Target, profilin: MSWDSYIDNLVAQTKDASGTAHADKACIIGIDGGAAWTSNGHACALQLQGSEGANIARCFKGKDFSAFMAGGIHVEGTKYQFLREEDGKLVLAKKKEHGSITLQASKTAVVIGHCPEGGQQGNLNKGVAVIAEYLESLGM

Starting nanobody: EVQLVESGGGLVQPGRSLTLSCAASGFVSDFVAVGWYRQAPGKQRELVAAIVFDKITYADSVKGRFTISRDNAKNSIYLQMNSLRPEDTALYYCAAVEEILAPFYWGQGTQVTVSS

Computed backbone of the complex, before any changes:
Amino acid sequence: MSWDSYIDNLVAQTKDASGTAHADKACIIGIDGGAAWTSNGHACALQLQGSEGANIARCFKGKDFSAFMAGGIHVEGTKYQFLREEDGKLVLAKKKEHGSITLQASKTAVVIGHCPEGGQQGNLNKGVAVIAEYLESLGM
Amino acid sequence: EVQLVESGGGLVQPGRSLTLSCAASGFVSDFVAVGWYRQAPGKQRELVAAIVFDKITYADSVKGRFTISRDNAKNSIYLQMNSLRPEDTALYYCAAVEEILAPFYWGQGTQVTVSS
């Protein structure tokens, strides 16, 4: 009955036909300042550290991803390599042996999901998009 | 069936205040999200304020002037609008959602006109 319910829904939306989920962790942060809306107490919580949330939010708020291109995207203390940006709202990143990260903004939030090494980022993207686009439809 | 009915709109002078109310009726359940949206002539409907779980979000243009609140005992959602400006003129809609990823319930709207 909280923002953490979106973690459960995101993970479920990444399931393939065999029932395997391709996200293992997710969070939602506010686009103004990067404070987490989801808690770190959820079993599948993606736990941003230090200034990671603020740095991510700033790039999406300004729609300026040059910092990601130059320095990667730091998530849970790991630096993920920027792969591409799309429409000022979607960013994909990967790190060998750590998996992939998909970030997608709505008007007021950034939805972030992690796919472990060996999973399919395409399935992760679908789950992240479902949640981010739903928030956008609420005007959030 | 849930129905949302807005009230409290009207014509007011710039700088004045209004309170909008939204009453929910029918088989009312706990809403996971409630909000106020507005649509000015020729413009798209935009978020004014929303409560989603424990988070309250405001449009930048109303932050500091408008306050959304919710009274579950009365099945009501409120929008306190202070320091009204002509650009706040719009049809204001109440909206609510029963569960994550569900469609919106919408009210019919109440007109707010800010003019000398």

The site on profilin combines its N-terminal region, including Trp3 and Tyr6, with its C-terminal helix, including Tyr134 and Leu138, and the tail ending at Met140. The nanobody covers it mainly with CDR2, CDR3 and nearby framework. Numbering is sequential along each chain and follows no antibody scheme.

All structures and effects of sequence changes are computed rather than measured. Each mutant is made from, and compared with, the best design so far, called the template.

## Mutant 1: position 52

Isoleucine stands in place of Val52, a CDR2 residue that touches profilin's Trp3 and Met140. Modelled in complex, the mutant seemingly binds no differently, and the template stays. Isoleucine reaches the target's Leu138 but loses a backbone hydrogen bond to Trp3, changes that may offset each other.

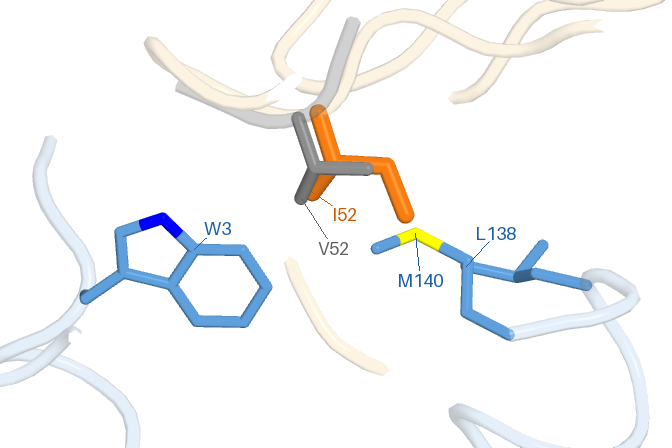
Isoleucine (orange) in place of Val52 (gray), with target Trp3, Leu138 and Met140 (blue). In every panel, a dashed line is a polar contact in that particular model; only those that persist from model to model count as bonds in the text.

## Mutant 2: position 97

This mutant has tyrosine in place of Val97, which sits in CDR3 and grazes profilin's Tyr134 and Leu138. In a word, the prediction is worse. No reliable binding arrangement emerges, so crowding by the ring is only a possible explanation.

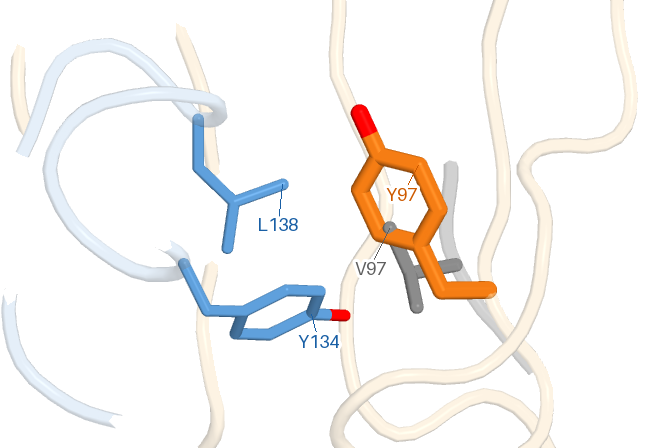
Tyrosine in place of Val97, with target Tyr134 and Leu138.

## Mutant 3: position 53

Tyrosine goes in place of Phe53, a CDR2 residue lying against profilin's Met1, Ser2, Trp3 and Tyr6. The mutant shows essentially unchanged predicted binding and is not kept. It retains those contacts and adds a hydrogen bond to the Ser2 backbone, apparently to little effect.

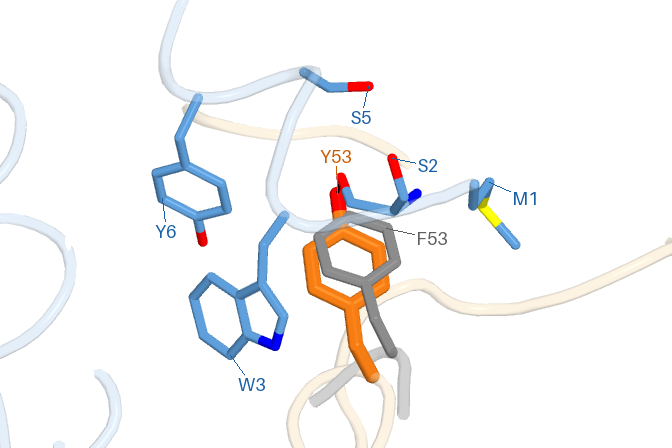
Tyrosine in place of Phe53, with target Met1, Ser2, Trp3, Ser5 and Tyr6.

## Mutant 4: position 53

Isoleucine goes in place of Phe53, against the same N-terminal patch. In the prediction, this binder far outperforms the template and replaces it. Isoleucine keeps the same partners, while binder Ala33 gains contact with target Leu138, binder Lys55 reaches target Met140, and binder Thr57 hydrogen-bonds to the target's Gly139 backbone. A smaller side chain may let the nanobody settle more closely.

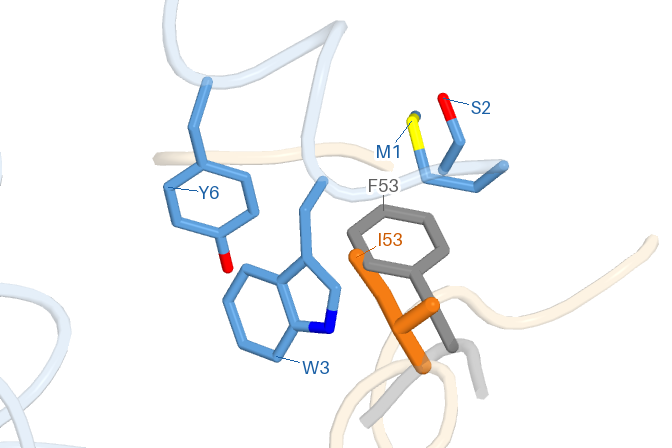
Isoleucine in place of Phe53, with target Met1, Ser2, Trp3 and Tyr6.

## Mutant 5: position 53

Valine in place of Ile53 shortens the side chain touching that patch. The modelled mutant seems to bind about equally well, and isoleucine stays. Contact with profilin's Tyr6 disappears, suggesting that a compact, branched shape matters more than that reach.

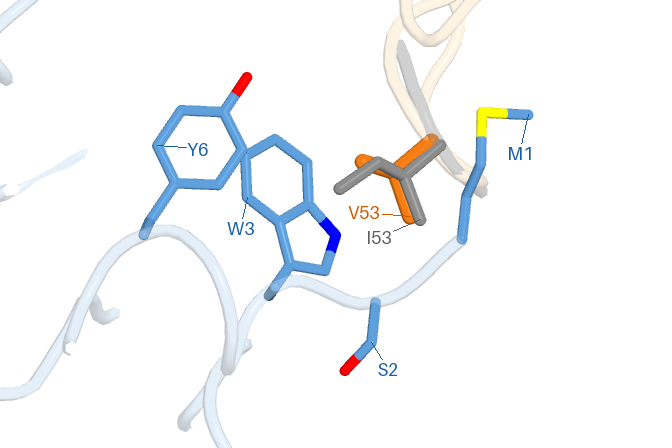
Valine in place of Ile53, with target Met1, Ser2, Trp3 and Tyr6.

## Mutant 6: position 52

Leucine stands in place of Val52, which now touches profilin's Trp3, Leu138 and Met140. The computed result, in short, is worse. Leucine keeps these partners, and binder Tyr37 gains a hydrogen bond to the target's Leu138 backbone, but the contacts gained in mutant 4 vanish. Its shape may disturb the closer fit.

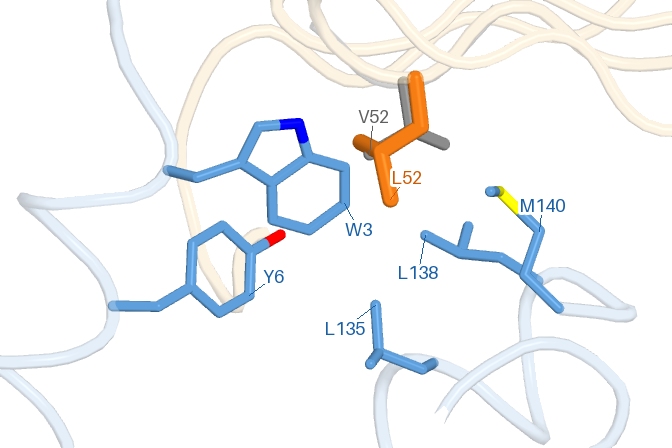
Leucine in place of Val52, with target Trp3, Tyr6, Leu135, Leu138 and Met140.

## Mutant 7: position 97

Alanine goes in place of Val97, which only brushes profilin's Tyr134. Predicted binding is about unchanged, and valine stays. Alanine is equally peripheral, and gains and losses elsewhere appear to balance. The position seems to need little bulk.

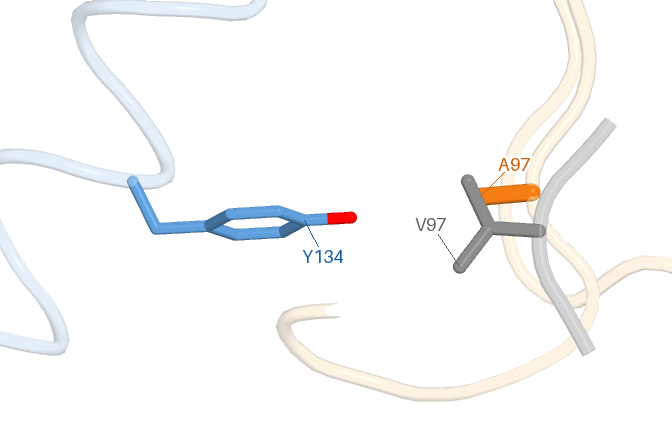
Alanine in place of Val97, with target Tyr134.

## Mutant 8: position 57

This mutant has serine in place of Thr57, a CDR2 residue that touches profilin's Gly139 and Met140 and hydrogen-bonds to the Gly139 backbone. It is predicted to outperform the template and is carried forward. Serine bonds to the target's Leu138 backbone instead and leaves Met140, while framework Asp60 gains a salt bridge with target Lys107. Removing a methyl group may ease the fit against the tail.

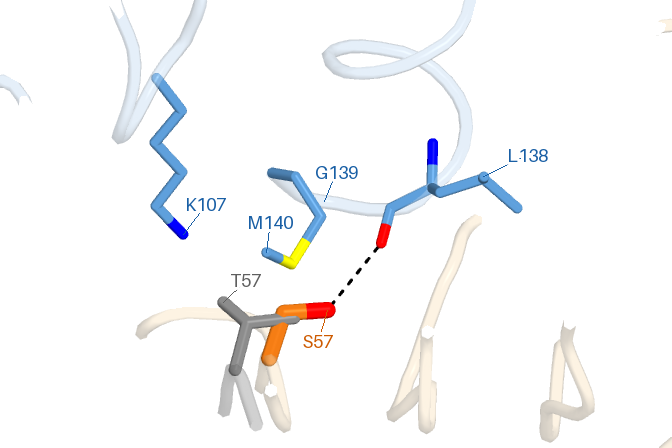
Serine in place of Thr57, with target Lys107, Leu138, Gly139 and Met140.

## Mutant 9: position 52

Lysine goes in place of Val52, amid profilin's Trp3, Leu138 and Met140. Modelled with the target, the mutant is seemingly a far weaker binder. Its placement is uncertain, but a long, positively charged side chain plausibly fits poorly in this largely nonpolar pocket.

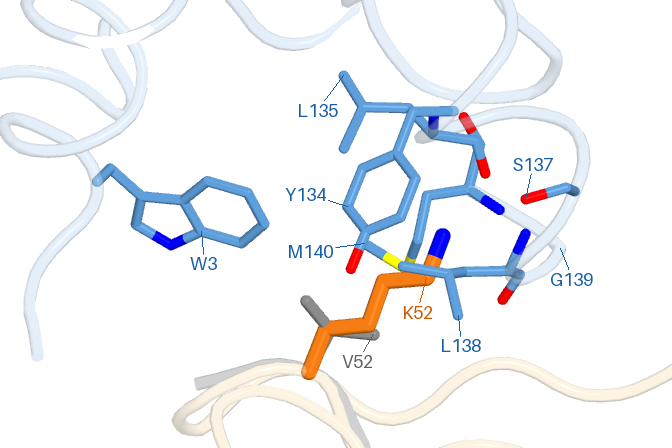
Lysine in place of Val52, laid onto the template's pose, with target residues including Trp3, Leu138 and Met140.

## Mutant 10: position 52

Aspartate goes in place of Val52, amid the same target residues. In a word, the prediction is better, and this becomes the template. Aspartate keeps valine's contacts and adds a hydrogen bond to profilin's Tyr6. Binder Ala50, Ser57 and Leu101 also gain contact with target Leu138, Met140 and Ile131, respectively. A short side chain with a polar partner may repay the cost of placing a charge here.

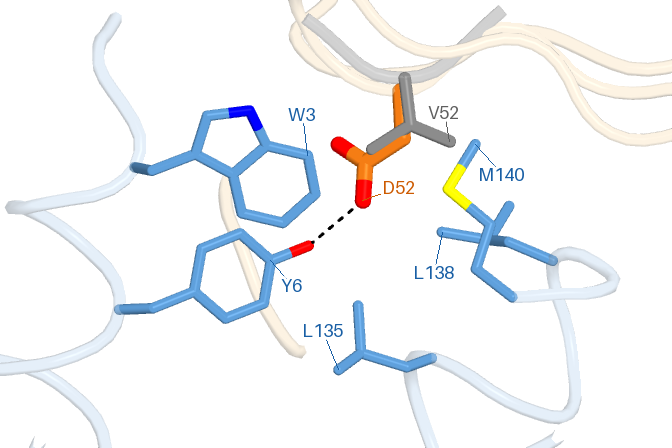
Aspartate in place of Val52, with target Trp3, Tyr6, Leu135, Leu138 and Met140.

## Mutant 11: position 101

Histidine stands in place of Leu101, a CDR3 residue resting on profilin's Gln13, Val130, Ile131 and Tyr134. The mutant shows reduced predicted binding. Only the Val130 contact survives, probably because a polar ring matches this mostly hydrophobic surface poorly.

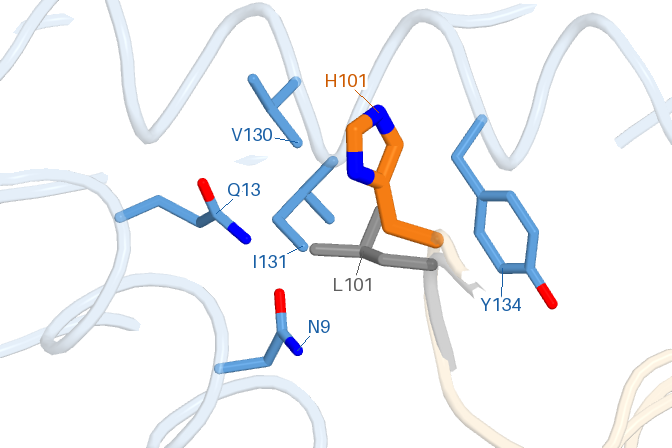
Histidine in place of Leu101, with target Asn9, Gln13, Val130, Ile131 and Tyr134.

## Mutant 12: position 55

Valine goes in place of Lys55, a CDR2 residue lying against profilin's Trp3, Trp37 and Met140. Assessed computationally, the binder underperforms the template. Valine keeps the same partners, so the contacts do not explain the decline.

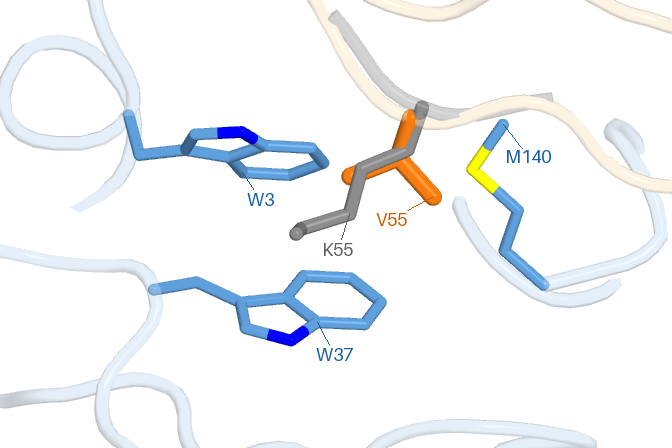
Valine in place of Lys55, with target Trp3, Trp37 and Met140.

## Mutant 13: position 33

This mutant has tryptophan in place of Ala33, a CDR1 residue touching profilin's Leu138. In the modelled complex it appears to bind more weakly. Hydrogen bonds form, including one from tryptophan to the Leu138 backbone, but binder Ala50 and Asp52 lose contact with that residue, and binder Tyr37 loses its bond to the target's Ser137 backbone. The large ring probably displaces its neighbours.

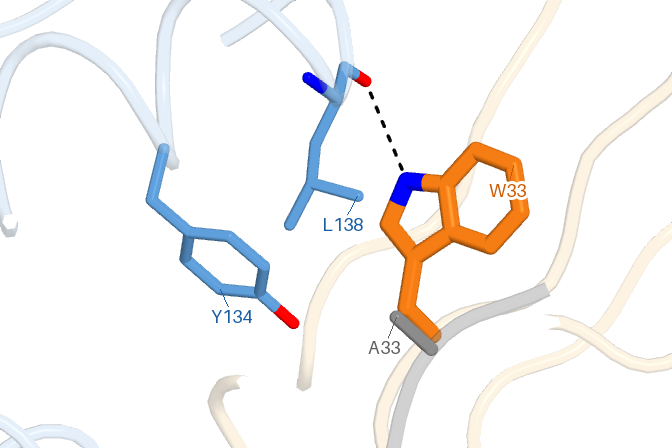
Tryptophan in place of Ala33, with target Tyr134 and Leu138.

## Mutant 14: position 101

Arginine goes in place of Leu101, which spans profilin's Gln13, Val130, Ile131 and Tyr134. Put briefly, the prediction is far worse. Arginine retains only Val130 and Tyr134, and binder Tyr58 loses its backbone hydrogen bond to target Lys107. Both length and charge may be unfavorable here.

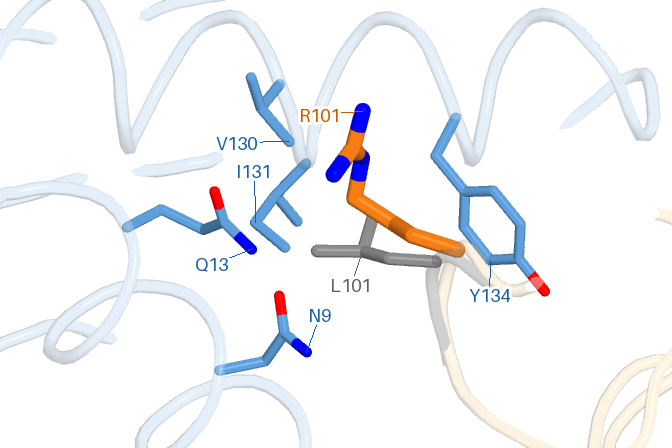
Arginine in place of Leu101, with target Asn9, Gln13, Val130, Ile131 and Tyr134.

## Mutant 15: position 101

Phenylalanine in place of Leu101 presents an aromatic ring to the same helical surface. Predicted binding is greatly reduced. The ring keeps leucine's partners and adds profilin's Asn9, but binder Ala33 and Ala50 leave target Leu138, and binder Tyr37 loses its bond to target Ser137. Accommodating the ring may shift the rest of the interface.

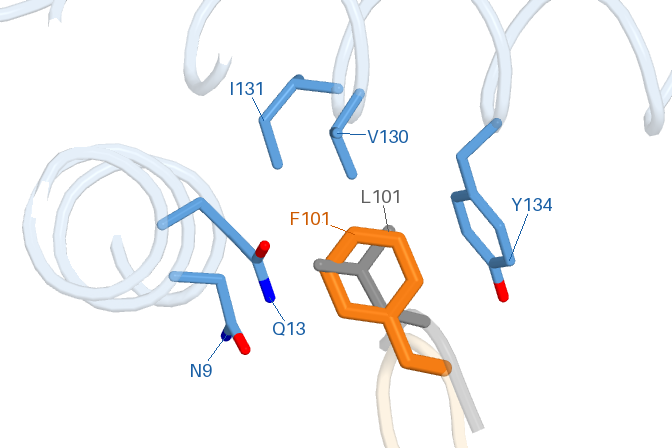
Phenylalanine in place of Leu101, with target Asn9, Gln13, Val130, Ile131 and Tyr134.

## Mutant 16: position 101

Methionine in place of Leu101 offers that surface a flexible, unbranched side chain. This binder is predicted to underperform the template. Contacts with profilin's Gln13 and Ile131 are lost, suggesting that leucine's shape matters as well as its hydrophobicity.

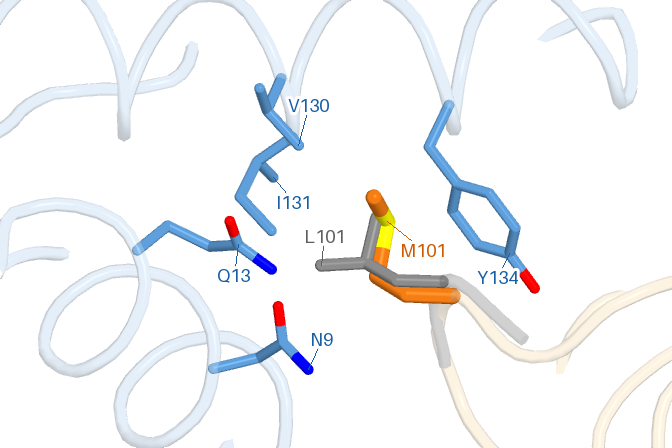
Methionine in place of Leu101, with target Asn9, Gln13, Val130, Ile131 and Tyr134.

## Mutant 17: position 32

Isoleucine stands in place of Val32, a CDR1 residue touching profilin's Met1. Modelled in complex, the mutant is seemingly a weaker binder. The Met1 contact persists, leaving no evident structural reason.

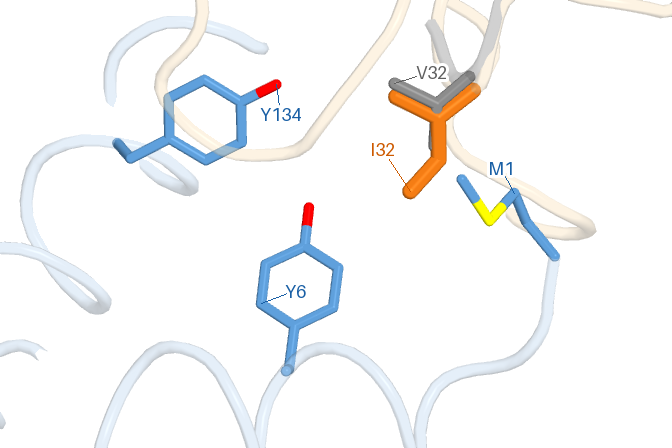
Isoleucine in place of Val32, with target Met1, Tyr6 and Tyr134.

## The resulting design

The best design is mutant 10: EVQLVESGGGLVQPGRSLTLSCAASGFVSDFVAVGWYRQAPGKQRELVAAIDIDKISYADSVKGRFTISRDNAKNSIYLQMNSLRPEDTALYYCAAVEEILAPFYWGQGTQVTVSS

It carries aspartate in place of Val52, isoleucine in place of Phe53 and serine in place of Thr57. Its predicted binding is far better than that of the starting nanobody, and its interface is modelled with confidence.

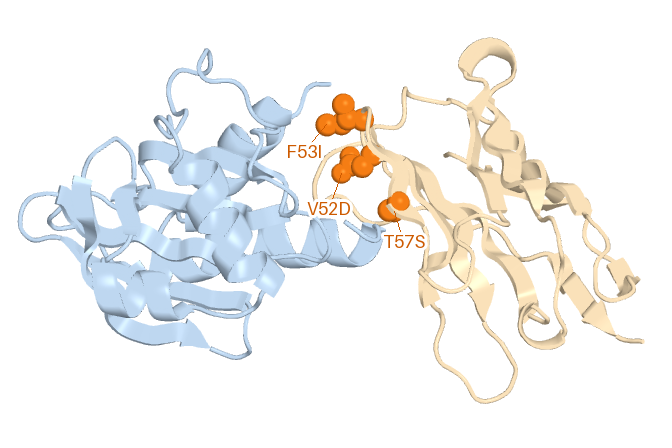
The final complex, with profilin pale blue, the nanobody pale orange and side chains that differ from the start as orange spheres.

## What profilin wants from a binder

The predictions favor a CDR2 that bridges profilin's two ends with mostly compact side chains. In the binder, that means isoleucine or valine at 53 against the target's N-terminus, aspartate at 52 within reach of target Tyr6, and serine at 57 beside the target's C-terminal backbone. At 55, against target Trp3 and Trp37, lysine is preferred to valine.

In CDR3, leucine at 101 suits the target's C-terminal helix better than any alternative tried. Small binder residues, Ala33 and Ala50, lie against target Leu138, while framework Tyr37 and Asp60 supply polar contacts.

The predictions disfavor aromatic rings at binder positions 33, 53, 97 and 101, leucine or lysine at 52, arginine or methionine at 101, and isoleucine at 32. An added local contact seems to help little when it costs the fit of the surrounding interface.